# Minibinder mutations at the helical face of a Fibrobacter VWA domain protein

Target, a VWA domain-containing protein from Fibrobacter: MKELYVIVDVSGSMYAMGKPLIVGNILQTLSACEKLADETDRITVEKIQWDGSANEFESLIEKCNEKKTLLLTDAYSLADSCCKSRVIKDFIENSKDSLYLVLCGGDAMDVSAYKFFSSLNVVLAEDVLKTVEILMSQQDCSTEEEGW

Starting minibinder, 64 residues: QSREDRIREVMEEFKENIEQNPGGNRSLARQFLFLLRRLRRKLRRVSPEAVDEFIEFLERVLRQ

Here is the predicted structure of the unmutated complex.
Amino acid sequence: MKELYVIVDVSGSMYAMGKPLIVGNILQTLSACEKLADETDRITVEKIQWDGSANEFESLIEKCNEKKTLLLTDAYSLADSCCKSRVIKDFIENSKDSLYLVLCGGDAMDVSAYKFFSSLNVVLAEDVLKTVEILMSQQDCSTEEEGW
Amino acid sequence: QSREDRIREVMEEFKENIEQNPGGNRSLARQFLFLLRRLRRKLRRVSPEAVDEFIEFLERVLRQ
């Protein structure tokens, strides 16, 4: 059984501009992945809420260190937290193999905000299923069709 | 719960979500269609009818 951690940013900016619909669609998509998998491909999605504060994110680092993790955010609270905490900044910069930022927001400022995370993989919400396949794959060089 | 029942449950949940916001869920429909096409052989061993019906529904949504 493979574990996928999903950190959901529930800070104030996440409730504006259609972002709740984007987050809801991502979570419905992940639920579909759990329900459609057979026993050999089964994943467990562990959802964790993050209030947007640096203090809470530092606590989440211990849970998610070296775990396959999606971070659902518009990146504003994350950028702020990286400015306030070297621990968070170092974690983000050193987690490119296990942490993907799923950008939740249609405003142009999201693109500018995530450039702070150039070492982190950033994906659009529409690519979340492809991202899960990559994260949960045993080898990135596989070009075979999914599942035997 | 059977795997066929799980597949139909996903389809019903998705249909309900689309009906609440048809314009906002085109990206979701596209993403699910991508998933089902990649998993087609595996899922069709369990329920070929449910999988084909769900793919057809998603294709109709994306044509509109």

The site is largely helical, spanning target L21 to L36 and V128 to E133, with loop residues such as D38, D41 and E126 at its edges. The binder meets it with helices 1 and 2. All structures and binding outcomes here are computed, and none is measured. Each variant is built on and compared with the reference, the best design up to that point. Mutations are always in the binder.

## The two contact helices

The first variant is R6->K + R38->M. R6 hydrogen bonds to the backbone of target K35, and R38 forms a salt bridge with target E133. In the prediction, the pair appears to be neutral, so the starting design remains the reference. K6 has no persistent contact, M38 merely rests against target E133, and binder Q31 loses its backbone hydrogen bonds. Extra packing between binder F34 and target L129 may offset these losses.

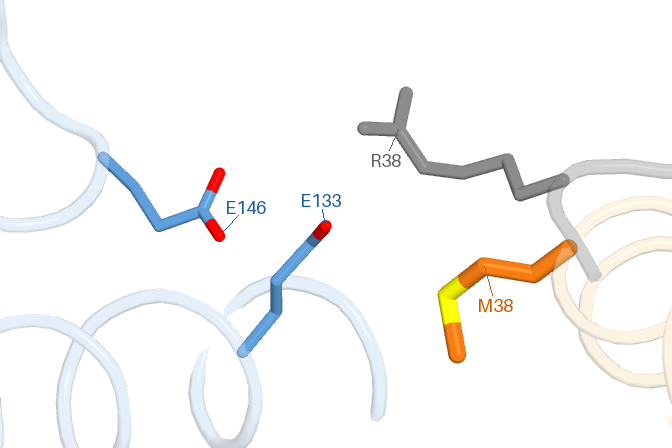
R38->M near target E133 and E146, with the old side chain in gray, the new one in orange and target residues in blue. Each close-up shows one of several predicted models, with close polar atoms joined by dashes; the text goes by what most predictions agree on, which may be fewer bonds.

In N17->R + Q31->L + F34->Y, N17 starts with a hydrogen bond to target Q28, Q31 with bonds to the backbone of target V128 and L129, and F34 against target K130. The combination seems strongly favorable to predicted binding and becomes the reference. R17 bonds to target N25 and Q28, L31 nestles among target T29, V128 and L129, and Y34 meets target L129. Longer polar reach and more nonpolar packing may both help, but their shares cannot be separated.

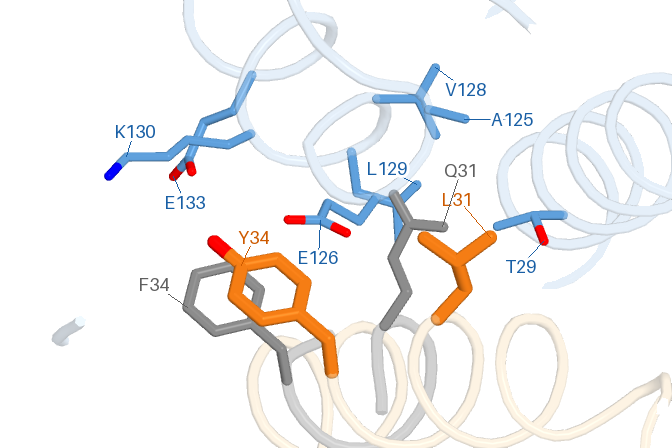
Q31->L and F34->Y near target T29, V128, L129 and K130.

F14->L + A50->V changes a ring lying against target Q28 and A32 and a helix 3 residue away from the interface. This makes for a worse predicted binder. L14 reaches only target Q28, V50 makes no lasting contact, and binder R17 loses its hydrogen bond to target Q28. The smaller leucine may fill the space less well.

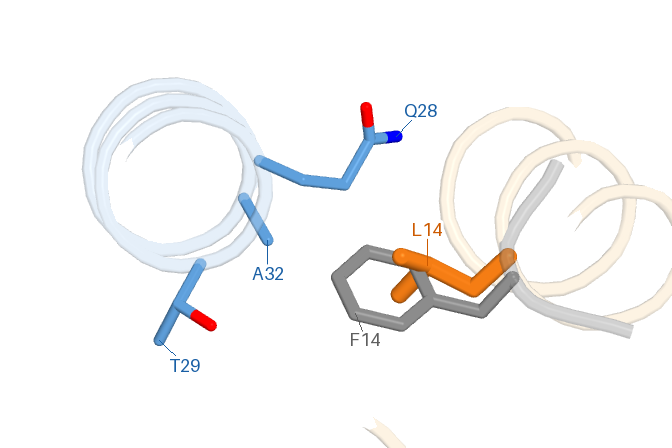
F14->L beside target Q28, T29 and A32.

R6->W + R17->M + L28->Y replaces the arginines bonded to target K35, N25 and Q28, plus a leucine touching the latter two. Predicted affinity falls sharply, and no reliable complex is modelled. Lost hydrogen bonds and added bulk are both plausible causes.

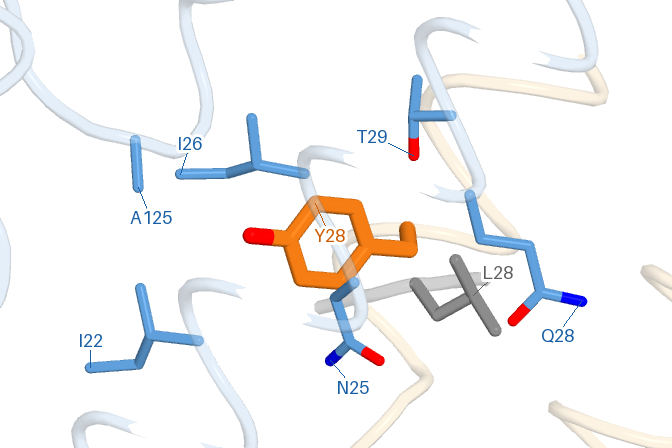
L28->Y near target N25, Q28 and T29.

E13->H + L35->A + R40->V involves the salt bridge from E13 to target K35, the packing of L35 against target A32 and C33, and a noncontacting arginine. It greatly weakens predicted affinity, leaving the binder's placement uncertain. Removing a charge pair while shrinking a central nonpolar side chain could account for this.

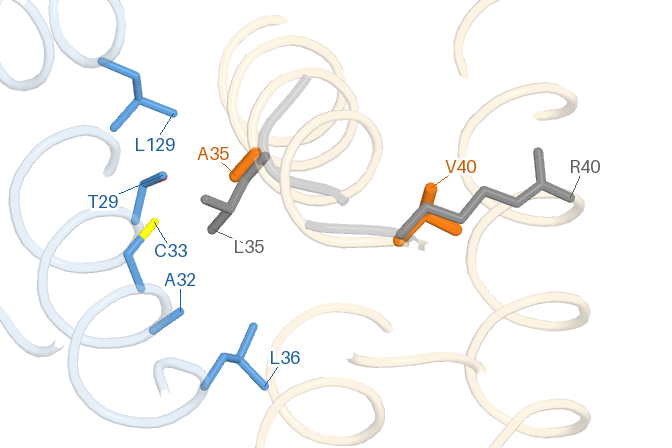
L35->A and R40->V, with target A32, C33, L36 and L129.

## The start of helix 2 and its surroundings

In G24->T + S27->F, G24 only grazes target L21 and N25, while S27 hydrogen bonds to target N25. The pair appears to boost predicted binding greatly and is carried forward. T24 contacts target L21, and F27 lies across target N25, A125 and E126. Along helix 1, E9 gains a salt bridge to target K35, although F14 loses its packing. Covering more of this end of the site may explain the gain.

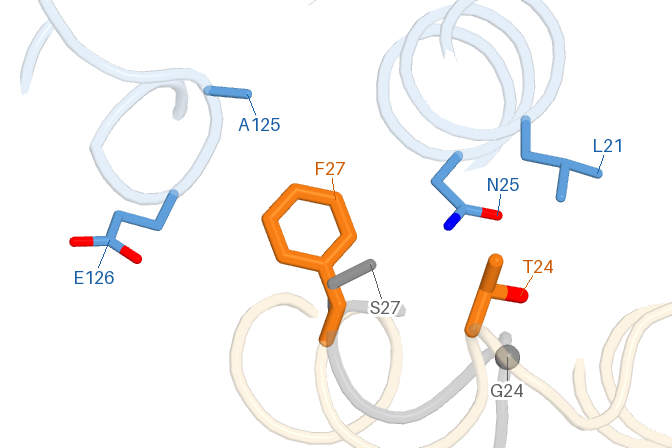
G24->T and S27->F with target L21, N25, A125 and E126.

Q20->E + F32->M alters a noncontacting glutamine and a ring that covers target Q28, T29 and A32. It seems unfavorable to modelled binding. E20 finds no partner and M32 retains only target A32, suggesting that methionine covers this surface less well than phenylalanine.

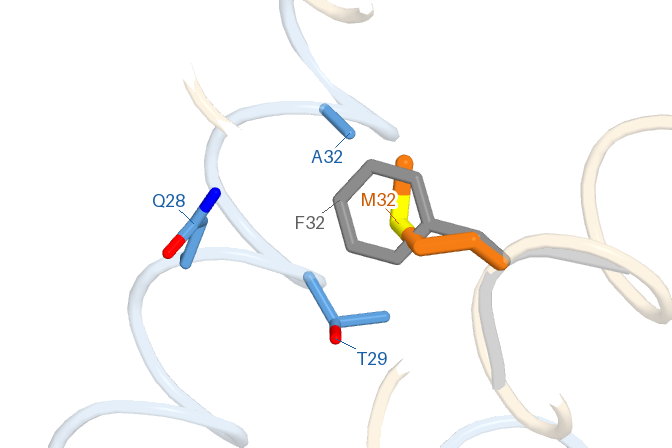
F32->M facing target Q28, T29 and A32.

## Along the target helix from N25 to L36

R6->K + L43->A changes the arginine bonded to the backbone of target K35 and a leucine touching target L36. The result is a far worse predicted binder with no dependable docking position. R6->K was tolerated earlier, which casts suspicion on the loss of L43, although that was a different background.

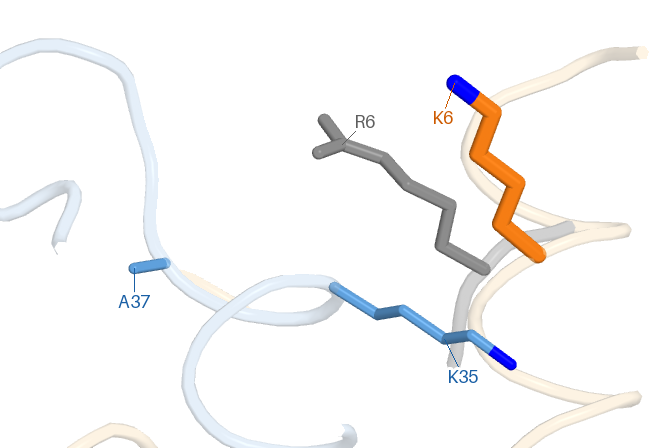
R6->K near target K35 and A37.

In R3->W + Y34->I, R3 initially bonds to the backbone of target L36 and touches D38. Y34 lies against target L129 and K130 and bonds to E133. Computed affinity drops steeply. W3 spreads over target L36, A37 and D38, while I34 keeps only target L129. Both positions lose hydrogen bonds, which nonpolar contact apparently does not replace.

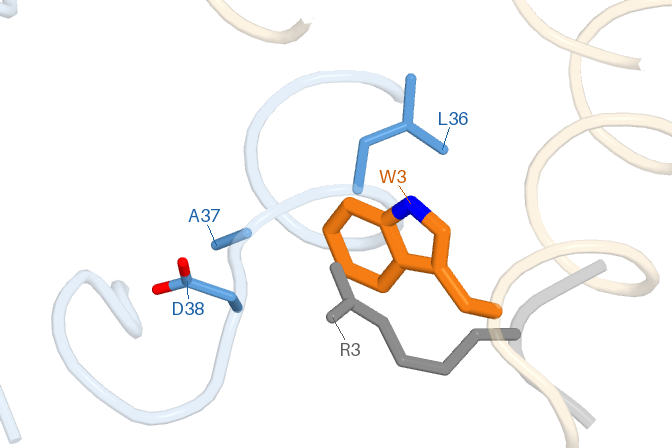
R3->W beside target L36, A37 and D38.

R6->K + L28->F + L39->V again changes the partner of target K35, together with leucines contacting target N25 and L36, respectively. It greatly weakens predicted affinity, and the model cannot place the binder reliably. A shorter valine may fail to reach target L36, but the other mutations could contribute.

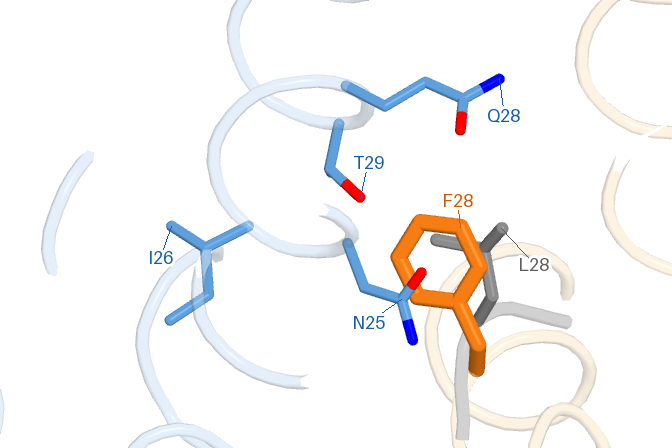
L28->F near target N25, Q28 and T29.

In R17->Q + K42->R, R17 bonds to target N25 and the backbone of L21, and K42 pairs with target D41. The variant appears neutral for predicted binding and is not retained. Q17 bonds to target Q28 instead, while R42 preserves the salt bridge and also touches target W148. Binder F14 regains its packing as E9 loses its salt bridge, so gains and losses may cancel.

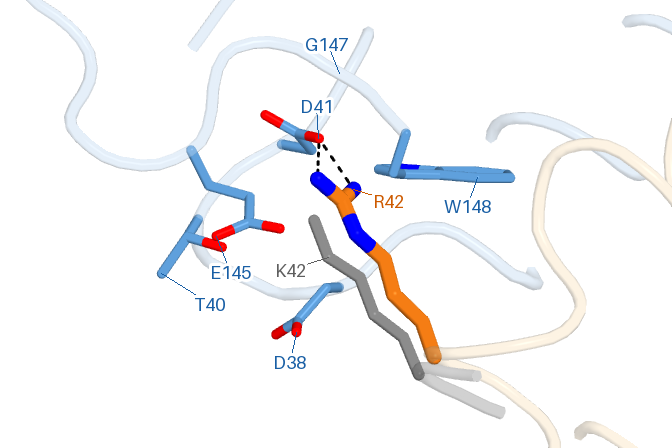
K42->R with target D38, D41 and W148.

R3->A + L28->I replaces the arginine at target L36 and D38 and the leucine at target N25. It seems highly unfavorable to predicted binding, with no well-defined complex. Alanine cannot supply arginine's side-chain hydrogen bond, and isoleucine, which branches near the backbone, may fit differently.

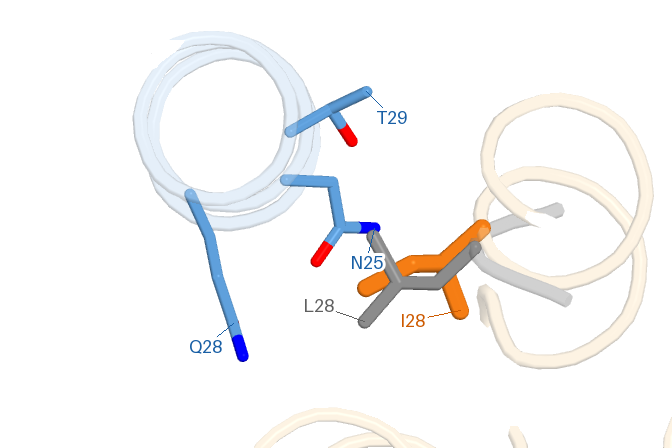
L28->I near target N25, Q28 and T29.

R6->Y + F32->M + R38->D alters the bond to target K35, the ring over target Q28, T29 and A32, and the salt bridge to target E133. This makes for a much worse predicted binder whose position is unresolved. F32->M previously allowed a modelled complex, so repulsion between D38 of the binder and target E133, or the tyrosine, may do further harm.

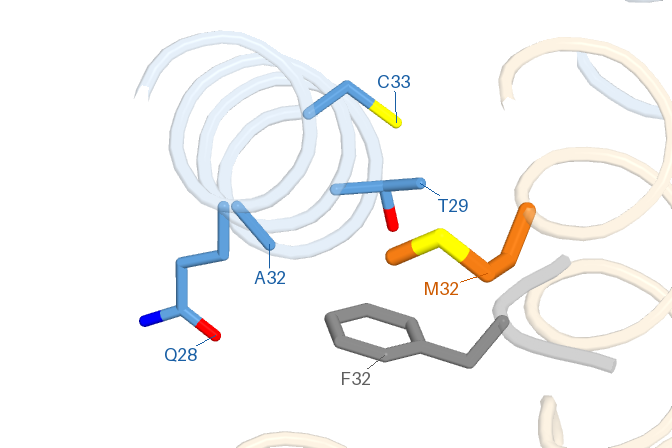
F32->M with target Q28, T29, A32 and C33.

With I7->W + L28->H, rings replace aliphatic side chains touching target L36 and N25, respectively. Predicted affinity falls sharply, and no trustworthy binding mode emerges. Crowding by tryptophan is one possibility, and a poorly fitting polar histidine is another.

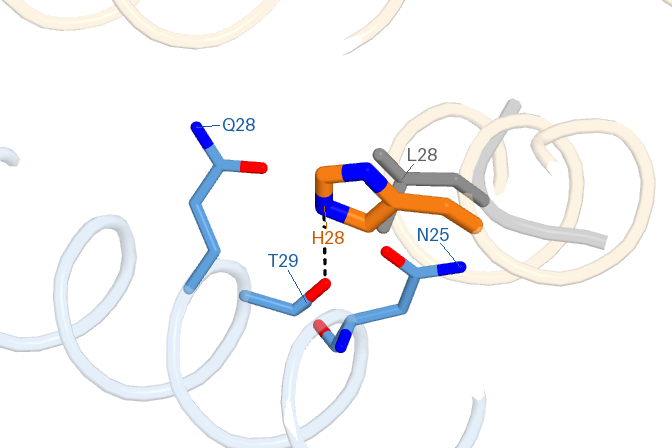
L28->H near target N25, Q28 and T29.

## The binder loop and the edges of the site

R3->M + N21->H + L28->F changes the contacts of R3 with target L36 and D38, loop residue N21 with target L21, and L28 with target N25. It weakens predicted affinity. H21 still touches target L21, and F28 meets target N25 and Q28, so a ring can be accommodated at position 28. M3 touches target L36 without a hydrogen bond, and binder L43 loses contact there. The cost may lie at that end.

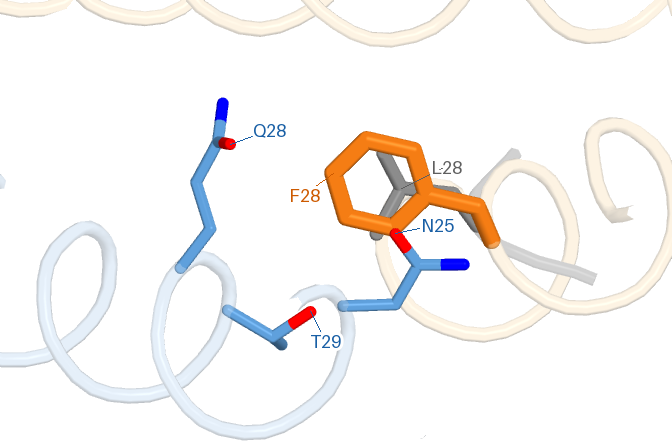
L28->F against target N25, Q28 and T29.

R3->M + N21->A removes the same arginine and shortens the loop residue touching target L21. It appears to compromise predicted binding severely, with no reliable placement. Since the preceding variant docks with M3, the loop side chain may matter, although the two also differ at position 28.

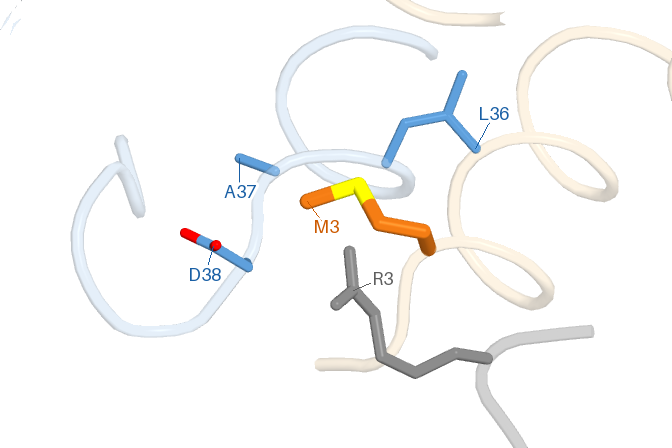
R3->M near target L36, A37 and D38, with the variant laid onto the earlier design's pose.

R38->K + R41->Y changes the partner of target E133 and an arginine without lasting target contact. It seems unfavorable to computed binding. K38 keeps the salt bridge, Y41 gains no steady partner, and binder L43 leaves target L36. The contacts do not clearly explain the decline.

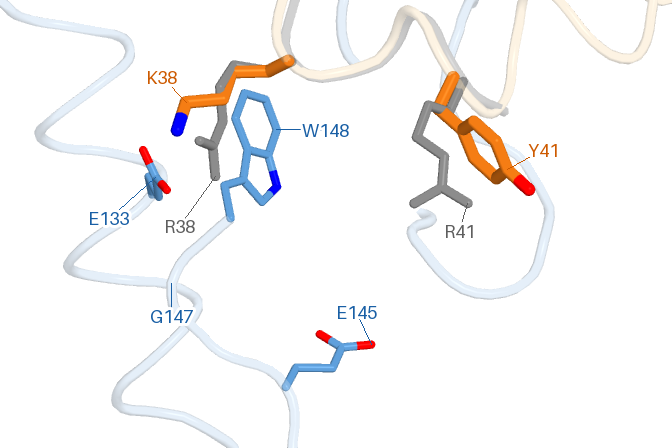
R38->K and R41->Y near target E133, E145 and W148.

F27->D + Y34->K replaces the ring over target N25, A125 and E126 and the tyrosine at target L129, K130 and E133. This makes for a better predicted binder and becomes the reference. D27 only brushes target N25, while K34 bonds to the backbone of target E126. Binder F14 recovers target Q28 and A32, and L31 gains target N25, although some polar contacts from helix 1 disappear. The binder may settle into a better overall fit, with lysine suiting the nearby glutamates.

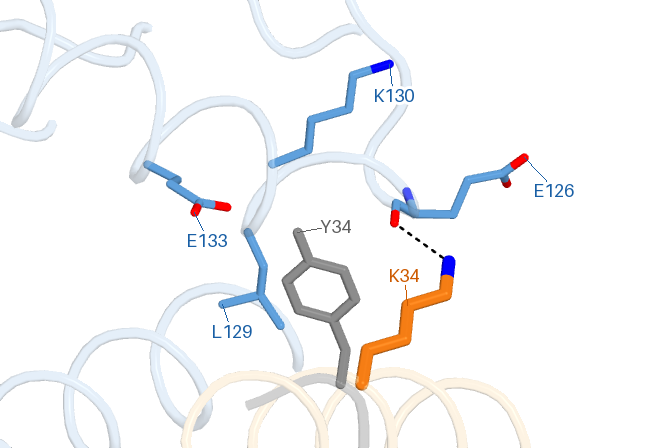
Y34->K with target E126, L129, K130 and E133.

## The complete interface

The best design overall carries N17->R + G24->T + S27->D + Q31->L + F34->K. Its interface is modelled with confidence, and it is predicted to bind far better than the start.

Final sequence: QSREDRIREVMEEFKERIEQNPGTNRDLARLFLKLLRRLRRKLRRVSPEAVDEFIEFLERVLRQ

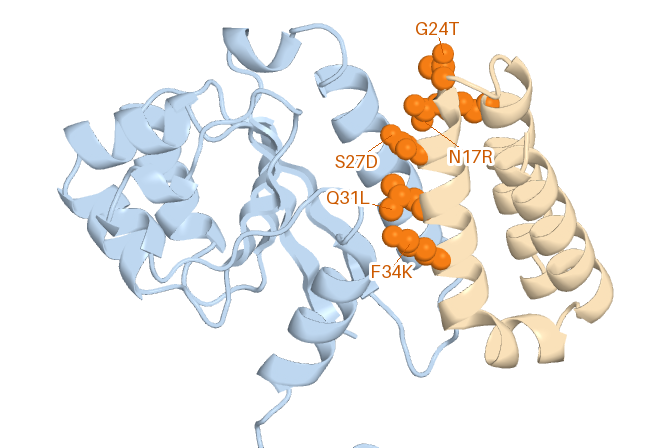
The whole final complex, with the target in pale blue, the binder in pale orange and side chains that differ from the start as orange spheres.

The predictions favor a nonpolar center bordered by polar contacts. Binder I7, V10, L39 and L43 gather around target L36, while F14 and L35 cover target A32. L28 and L31 provide medium-sized aliphatic side chains near target N25, and phenylalanine is preferred to methionine at position 32.

At the edges, the predictions favor long hydrogen bond donors: binder R3 and R6 for the backbone of target L36 and K35, R17 for target N25 and Q28, and K34 for the backbone of target E126. Binder E13, R38 and K42 complement the charges of target K35, E133 and D41. Threonine is retained at position 24, and position 27 need not be aromatic.

Changes to avoid include shrinking the central nonpolar residues, replacing R3 or L28, and placing an acid opposite target E133. Because every variant combines mutations, these preferences are inferred from combinations and are not isolated effects.